Q: The target is the ATP synthase epsilon chain from Thermotogota, possibly just one domain of it. How does the starting minibinder sit on it?

Target: MSLNVSIVTPYAKVWEGEAEYLSFRTPFGEMGFLPQRAPIVAQLAVDVIEIKSKGERLLFAVHGGYILNTREKTLIVADAAERPEDIDIHRAEERVKRAEEILKVERDARKRARANAKMQRHLLRIRVYKEHTQTEHK

Starting binder: MKEGAKKFADENFPKGKEYAKKIGYDDYDDDMLKLIMMIFYLYRALKSGIISKEEFEKAALELLEEAQ

Computed backbone of the complex, before any changes:
Amino acid sequence: MSLNVSIVTPYAKVWEGEAEYLSFRTPFGEMGFLPQRAPIVAQLAVDVIEIKSKGERLLFAVHGGYILNTREKTLIVADAAERPEDIDIHRAEERVKRAEEILKVERDARKRARANAKMQRHLLRIRVYKEHTQTEHK
Amino acid sequence: MKEGAKKFADENFPKGKEYAKKIGYDDYDDDMLKLIMMIFYLYRALKSGIISKEEFEKAALELLEEAQ
Repeated sequence: MSLNVSIVTPYAKVWEGEAEYLSFRTPFGEMGFLPQRAPIVAQLAVDVIEIKSKGERLLFAVHGGYILNTREKTLIVADAAERPEDIDIHRAEERVKRAEEILKVERDARKRARANAKMQRHLLRIRVYKEHTQTEHK
Repeated sequence: MKEGAKKFADENFPKGKEYAKKIGYDDYDDDMLKLIMMIFYLYRALKSGIISKEEFEKAALELLEEAQ
């Protein structure tokens, strides 16, 4: 049995397919879905989503959002989601450096929170890119 | 606000369907496209602070249960 999963943003259908399971992180911890789960709505953290599909492990950097599950369809709705091969690793590393520099001198709480949030999103991109290249690359 | 999401989806469906074709959503039927439009409407309202997390989750779950 498998789940029908769609990962969507307002700008693209990032991935769609059958999944043997999916694993994701909520603000309260990690969760996994197997087929035949009851309908739920769960908030997603800024983190990796792992999908096992046709025996392959797929990773996605997901920048918050919601997972919406019915018996027939699982929707992952986010503002942004990237596959590892679509991540510009050099830009992500540059953005982390930029955020770190801001955080060294910025004293305004709102500006610090914004810089930290941007940094966490780019750190996720870097983590997903490196995990994919180290585990699947030959 | 589930009712606002439904009104938005119904009123904007022709343009939403055209946009969906441009971004690769063209293999969904009309009911699924409307559901996705309603969910993104609610999600945008949540992100803007217009509705709470609890209001979003309740409305989204009701929409999912109504959809077959």

A: Its first helix and the following loop meet the target's Val8 to Lys13. The second and third helices cover a largely hydrophobic strand surface that includes target Val41, Tyr66, Leu68 and Val77, while binder Lys47 forms a salt bridge with target Asp79. All structures and effects here are computed, not measured by experiment.

Q: Would the first trial, L61M, count as affinity maturation?

A: No, predicted affinity stays flat. On the third helix, methionine keeps leucine's contacts with target Pro39 and Val41 and also reaches Ile40, to no clear benefit. The starting design remains the parent, the best so far, on which each trial builds.

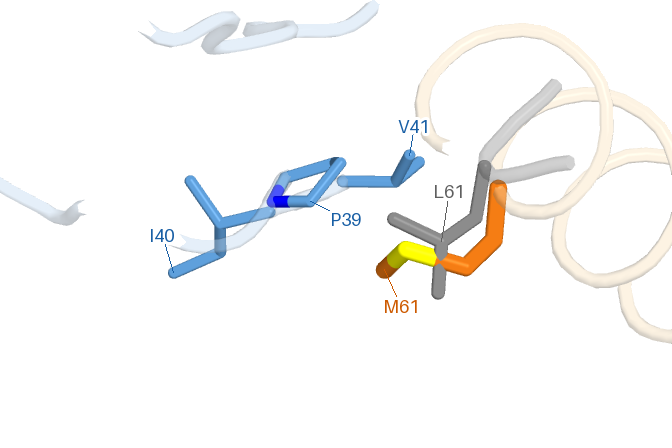
L61M beside target Pro39, Ile40 and Val41, with the old side chain gray, the new one orange and the target blue. Here and below, any dashes link polar atoms that lie close in one sampled model; only those that persist from model to model count as bonds in the text.

Q: Is Q68N bad news for binding?

A: It is predicted to be neither good nor bad. The binder's terminal glutamine has no steady contact, whereas asparagine rests on target Arg71 and hydrogen-bonds to its backbone. A bond at a chain end may be worth little, and the parent stays.

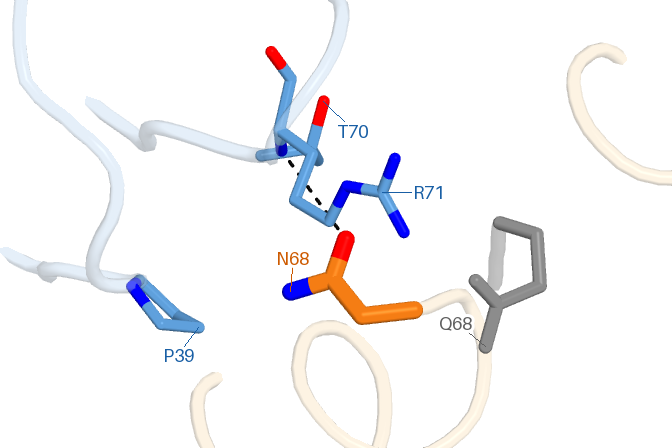
Q68N near target Pro39, Thr70 and Arg71.

Q: Can I order Y25F, I39V, L61R and L64F together without losing binding?

A: Yes, binding is expected to hold steady, though the set is not kept. Phe25 lacks tyrosine's hydrogen bonds to the target backbone, Val39 loses target Leu68, and Arg61 loses target Pro39. Phe64 gains target Leu75, which may compensate.

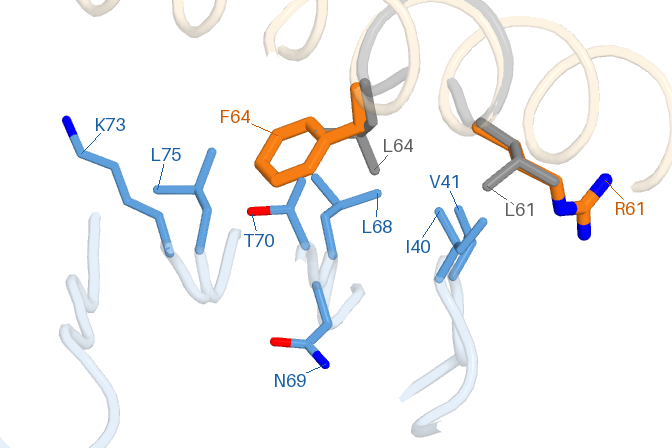
L64F and L61R with target Val41, Leu68, Thr70 and Leu75.

Q: Tell me whether combining Y25L, Y28L, M32Y and L61M affects binding.

A: It seems to: predicted binding improves, and this becomes the parent. In the loop, Leu25 still lies against target Val8 and Lys13, but both replaced tyrosines give up their hydrogen bonds. Tyr32 takes over the contact with target Lys73, and Met61 adds target Ile40. Binder Ile23 gains a backbone hydrogen bond with target Lys13, while binder Asp27 loses its salt bridge there. The loop may sit better, but no single substitution can be credited.

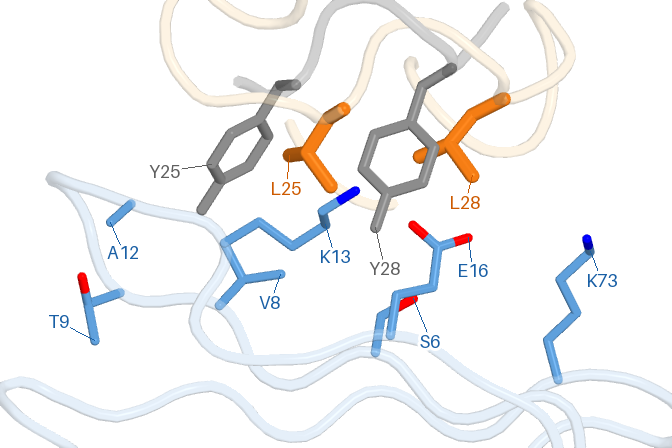
Y25L and Y28L near target Ser6, Val8, Lys13 and Glu16.

Q: Would F40I mature affinity?

A: No, modelled affinity is level, so it is dropped. On the second helix, isoleucine keeps target Val8 and Pro10 but misses Thr9 and Val77. New contacts from binder Tyr43 to target Ala78 and the Asp79 backbone may offset that.

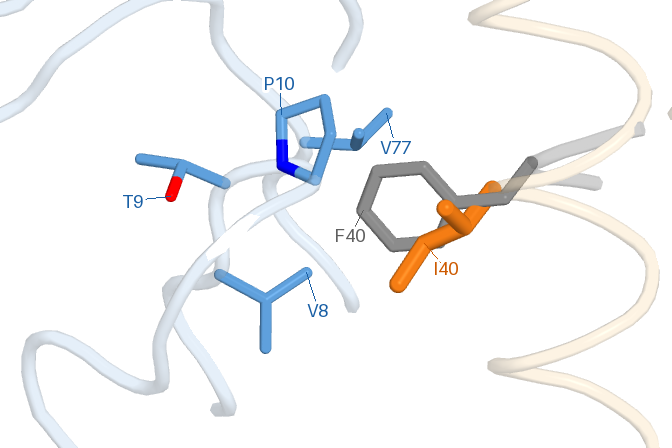
F40I facing target Val8, Thr9, Pro10 and Val77.

Q: Is the set Y19W, D27K, Y32Q and I36V bad news?

A: Neither good nor bad in the predictions, and the parent is unchanged. Trp19 keeps the hydrogen bond to the target's Pro10 backbone and adds Val8, while Gln32 lets go of target Lys73. Lys27 only grazes target Glu16, and Val36 still meets target Leu75.

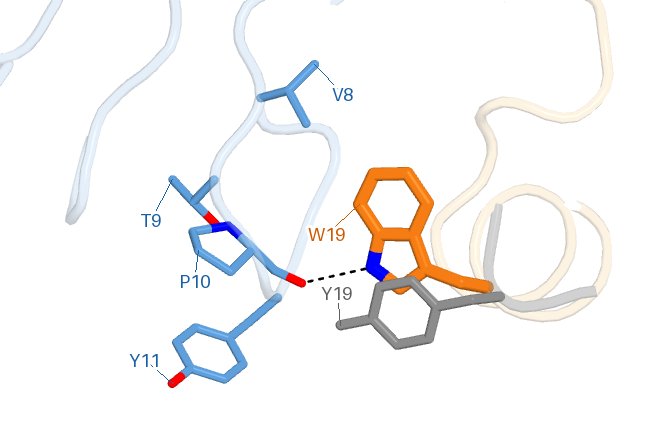
Y19W alongside target Val8 and Pro10.

Q: Can I order L64V without worry?

A: Yes, binding is predicted to improve, making this the new parent. Valine touches the same target residues as leucine, Pro39, Leu68 and Thr70, and binder Glu57 loses contact with target Val41. These contacts don't explain the gain.

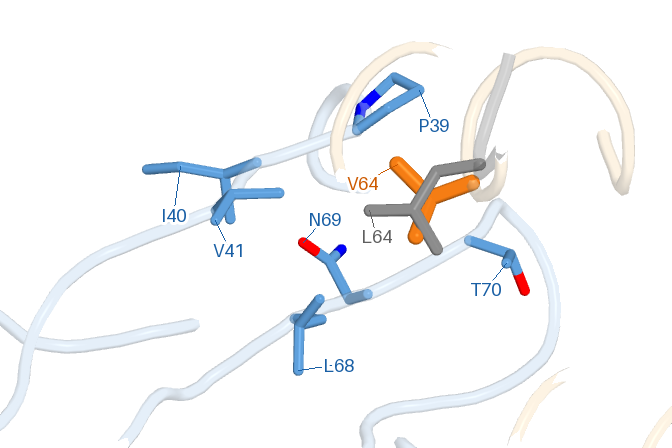
L64V against target Pro39, Leu68 and Thr70.

Q: Does binding change with L25E, K47Q, E65G and Q68R?

A: It seems to: predicted binding weakens sharply, with no reliable placement on the target, so the set is discarded. Glu25 puts a charge where leucine met target Val8, and Gln47 cannot form the salt bridge with target Asp79. Gly65 may loosen the third helix, and Arg68 could repel target Arg71. Any of these might contribute.

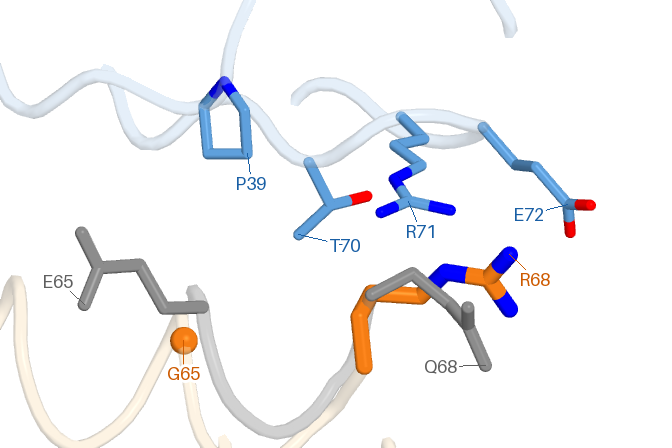
Q68R and E65G near target Pro39 and Arg71.

Q: Would F40L be an affinity-maturing change?

A: No, computed affinity is about the same, and the parent stands. Of phenylalanine's four target partners, leucine retains only Val8. Nearby contacts rearrange, with binder Tyr43 reaching target Pro10, which suggests that neighbors can cover for a smaller hydrophobic residue.

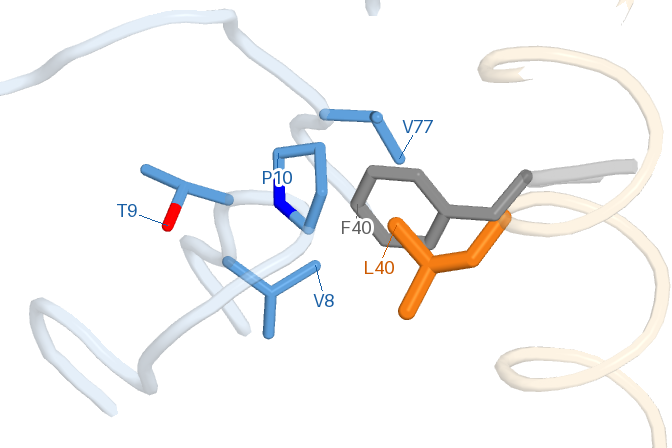
F40L with target Val8, Thr9, Pro10 and Val77.

Q: Is L25I bad news?

A: Yes, the prediction is weaker binding, so leucine stays. Isoleucine holds target Lys13 but loses Val8, perhaps because it branches closer to the backbone. Binder Asp27 regains its salt bridge with target Lys13, but also approaches the like charge of target Glu16.

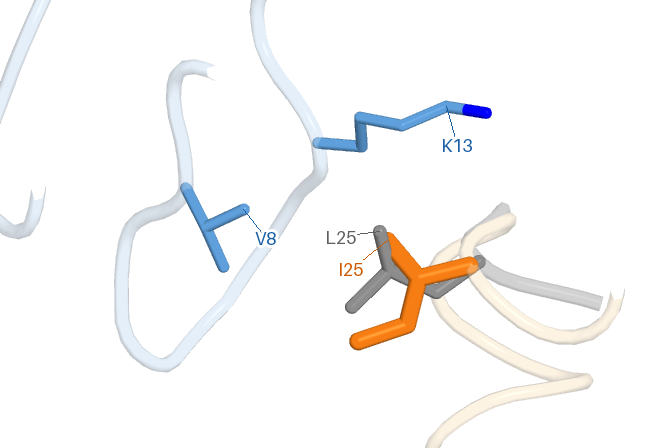
L25I beside target Val8 and Lys13.

Q: Is Y43Q safe to order?

A: No, binding is expected to drop, and it is not kept. From the second helix, tyrosine covers target Gly65, Tyr66, Val77 and Asp79, which glutamine merely brushes. Binder Leu46 and Glu57 also lose their packing and hydrogen bond, respectively, with target Tyr66. The broad ring probably supports this whole patch.

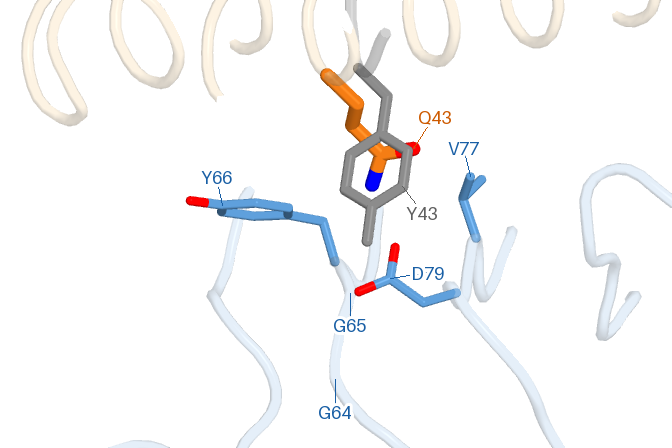
Y43Q over target Gly65, Tyr66, Val77 and Asp79.

Q: Tell me whether E57R affects binding.

A: It seems to: modelled binding falls steeply, so Glu57 stays. This third-helix glutamate lies against target Tyr66 and hydrogen-bonds to it, whereas arginine only skims target Val41. The bond from binder Lys53 to target Gln43 also goes. Arginine is probably a poor substitute because it cannot accept the tyrosine's hydrogen bond.

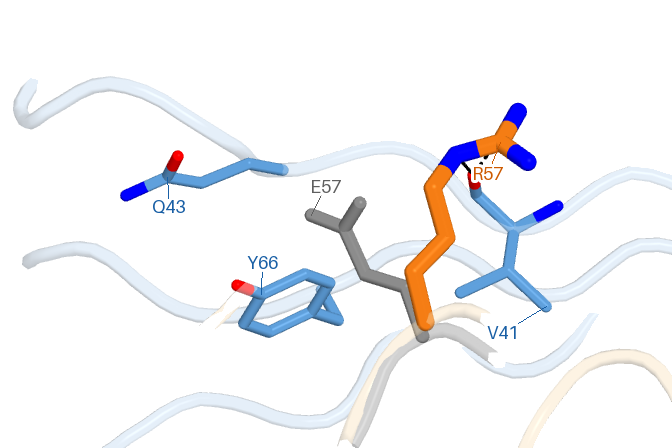
E57R near target Val41, Gln43 and Tyr66.

Q: Would A60Y mature affinity?

A: No, predicted affinity erodes badly, and no dependable binding pose emerges. Alanine sits directly against target Val41, likely leaving no room for a ring between the third helix and the target. The parent keeps Ala60.

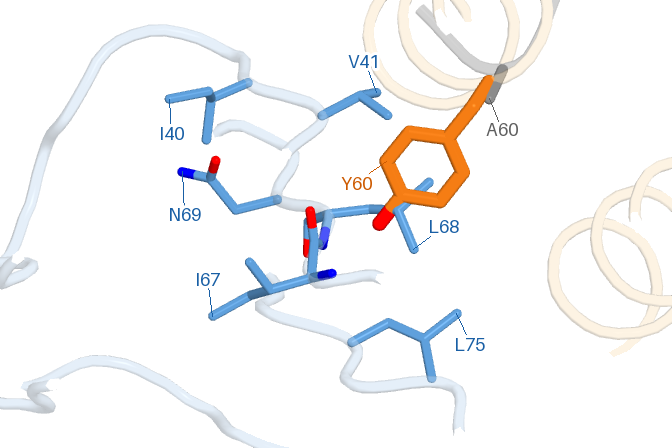
A60Y laid onto the parent's pose, near target Ile40, Val41 and Leu68.

Q: Are L35Q, Y43D, K53H and F56L together bad news?

A: Yes, very bad for predicted binding; the pose becomes uncertain and the set is dropped. In the parent, Leu35 grazes target Thr70, Lys53 hydrogen-bonds to target Gln43, and Tyr43 and Phe56 both press on target Tyr66. Asp43 removes a ring and could repel target Asp79, but its share cannot be isolated.

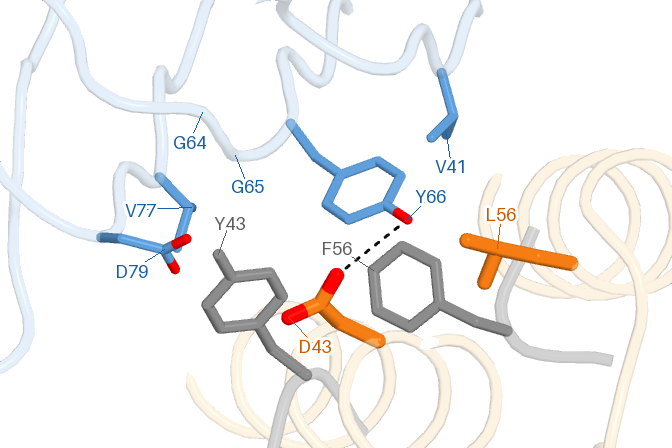
Y43D and F56L around target Tyr66, Val77 and Asp79.

Q: Can I order L35F without losing binding?

A: Yes, predicted binding improves greatly, and this is the new parent. Leucine hardly reaches target Thr70, while phenylalanine settles against both Thr70 and Leu75. Its second-helix neighbor Ile39 also gains target Val77. The larger ring appears to fill unused space beside a hydrophobic surface.

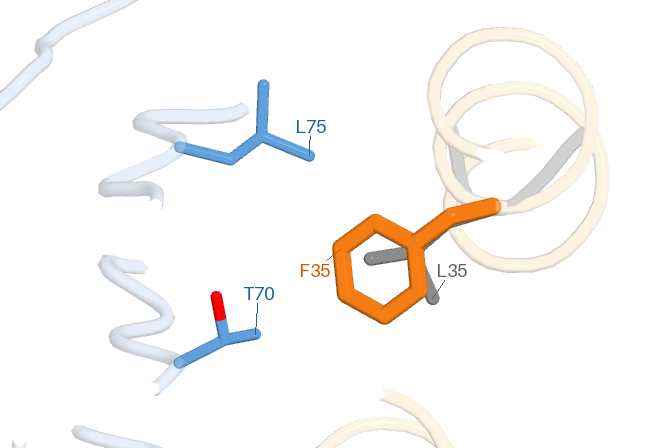
L35F against target Thr70 and Leu75.

Q: Does Y43F affect binding?

A: It doesn't appear to in the predictions, so tyrosine stays. Phenylalanine covers the same target residues, Gly65, Tyr66 and Val77 to Asp79. Together with Y43Q, this suggests that the ring matters more than the hydroxyl.

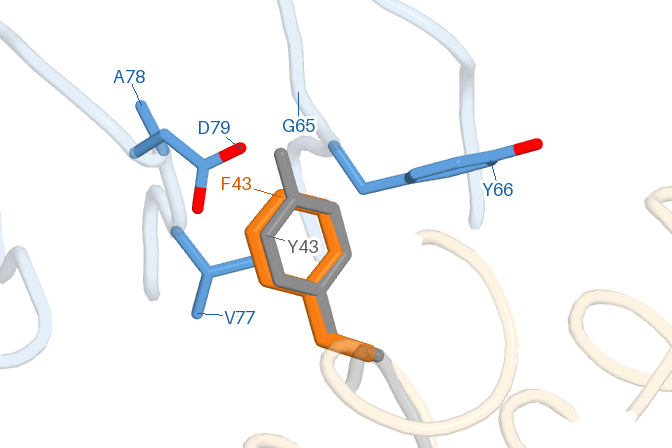
Y43F over target Gly65, Tyr66, Val77, Ala78 and Asp79.

Q: Would M37L count as affinity maturation?

A: No, it erodes computed affinity and is left out. Neither side chain steadily touches the target, but binder Phe40 loses target Pro10. The effect may be indirect, through the binder's own packing.

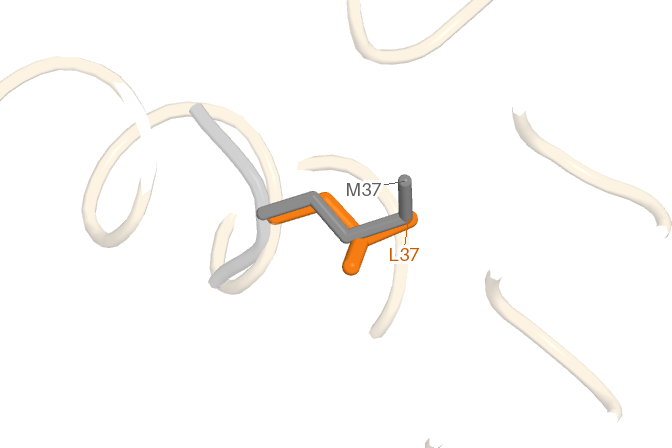
M37L, with no target residue close enough to draw.

Q: Is combining L28F, D31P, Y43F and M61L bad news?

A: Yes, predicted binding is far weaker, and the parent holds. Phe43 keeps its contacts and is neutral alone. Phe28 and Pro31 make no lasting target contact, and Leu61 loses target Pro39 and Ile40. Proline might distort the second helix, but the cause is unresolved.

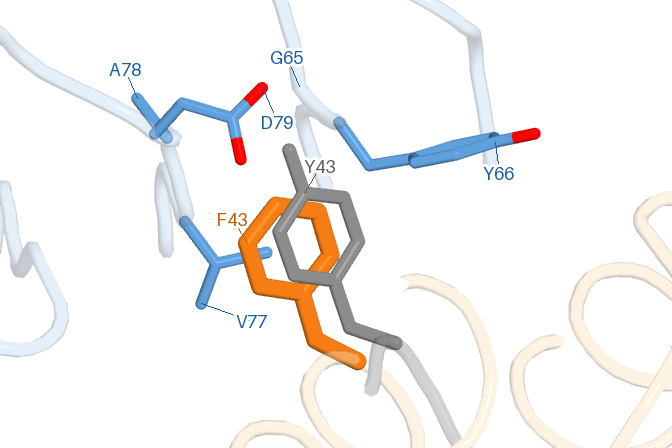
Y43F with target Gly65, Tyr66, Val77 and Asp79.

Q: Can I order I23V, L25F, R44K and V64F together?

A: No, binding is expected to drop heavily, so these are not kept. Val23 loses target Ala12 and the backbone bond to target Lys13, Phe25 adds target Ala12, and position 44 still has no steady contact. Phe64 leaves target Pro39 and spreads toward Leu75, while binder Phe35 loses target Thr70 and binder Ile39 loses target Leu68 and Leu75. Phe64 is tolerated in the earlier set containing Leu35, so the rings at 35 and 64 may compete for space.

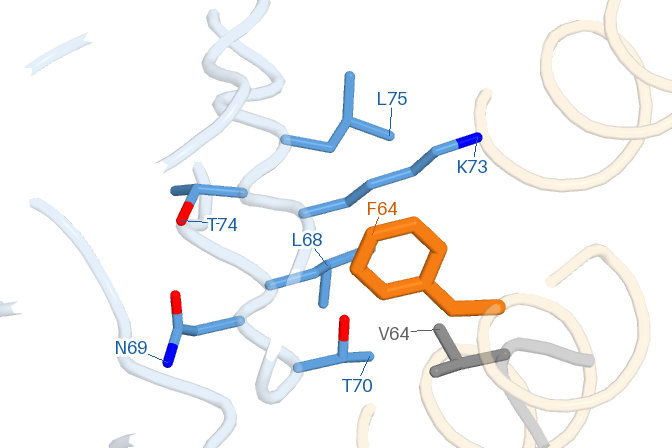
V64F near target Leu68, Thr70 and Leu75, with the old binder laid onto the new pose.

Q: Which design is best overall?

A: The one carrying Y25L, Y28L, M32Y, L35F, L61M and L64V. It is predicted to bind far better than the start, with a confidently modelled interface.

Final binder: MKEGAKKFADENFPKGKEYAKKIGLDDLDDDYLKFIMMIFYLYRALKSGIISKEEFEKAAMELVEEAQ

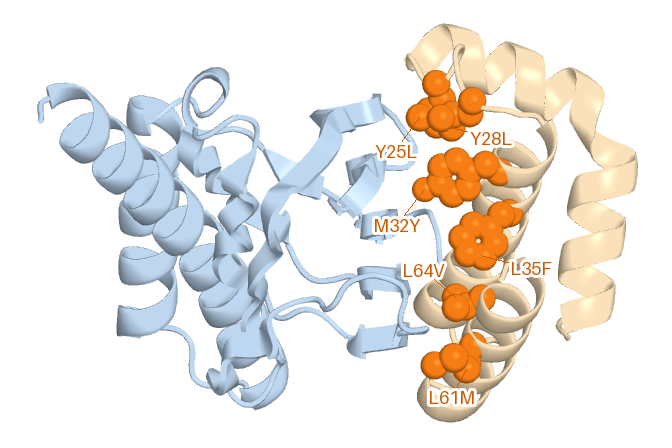
The final complex, with the target pale blue, the binder pale orange and side chains that differ from the start as orange spheres.

Q: What does this target want from a binder?

A: The predictions favor well-fitted hydrophobic cover: phenylalanine at binder position 35 against target Thr70 and Leu75, an aromatic ring at 43 beside target Tyr66, and leucine over isoleucine at 25, facing target Val8. They favor compact side chains on the third helix, alanine at 60 and valine at 64, with Glu57 hydrogen-bonding to target Tyr66. Binder Lys47 pairs with target Asp79, though its value is not tested alone. Position 40 accepts phenylalanine, isoleucine or leucine.

They argue against bulk at 60, arginine at 57, replacing the ring at 43 with a polar side chain, and leucine in place of Met37. More tentatively, they disfavor rings at both 35 and 64.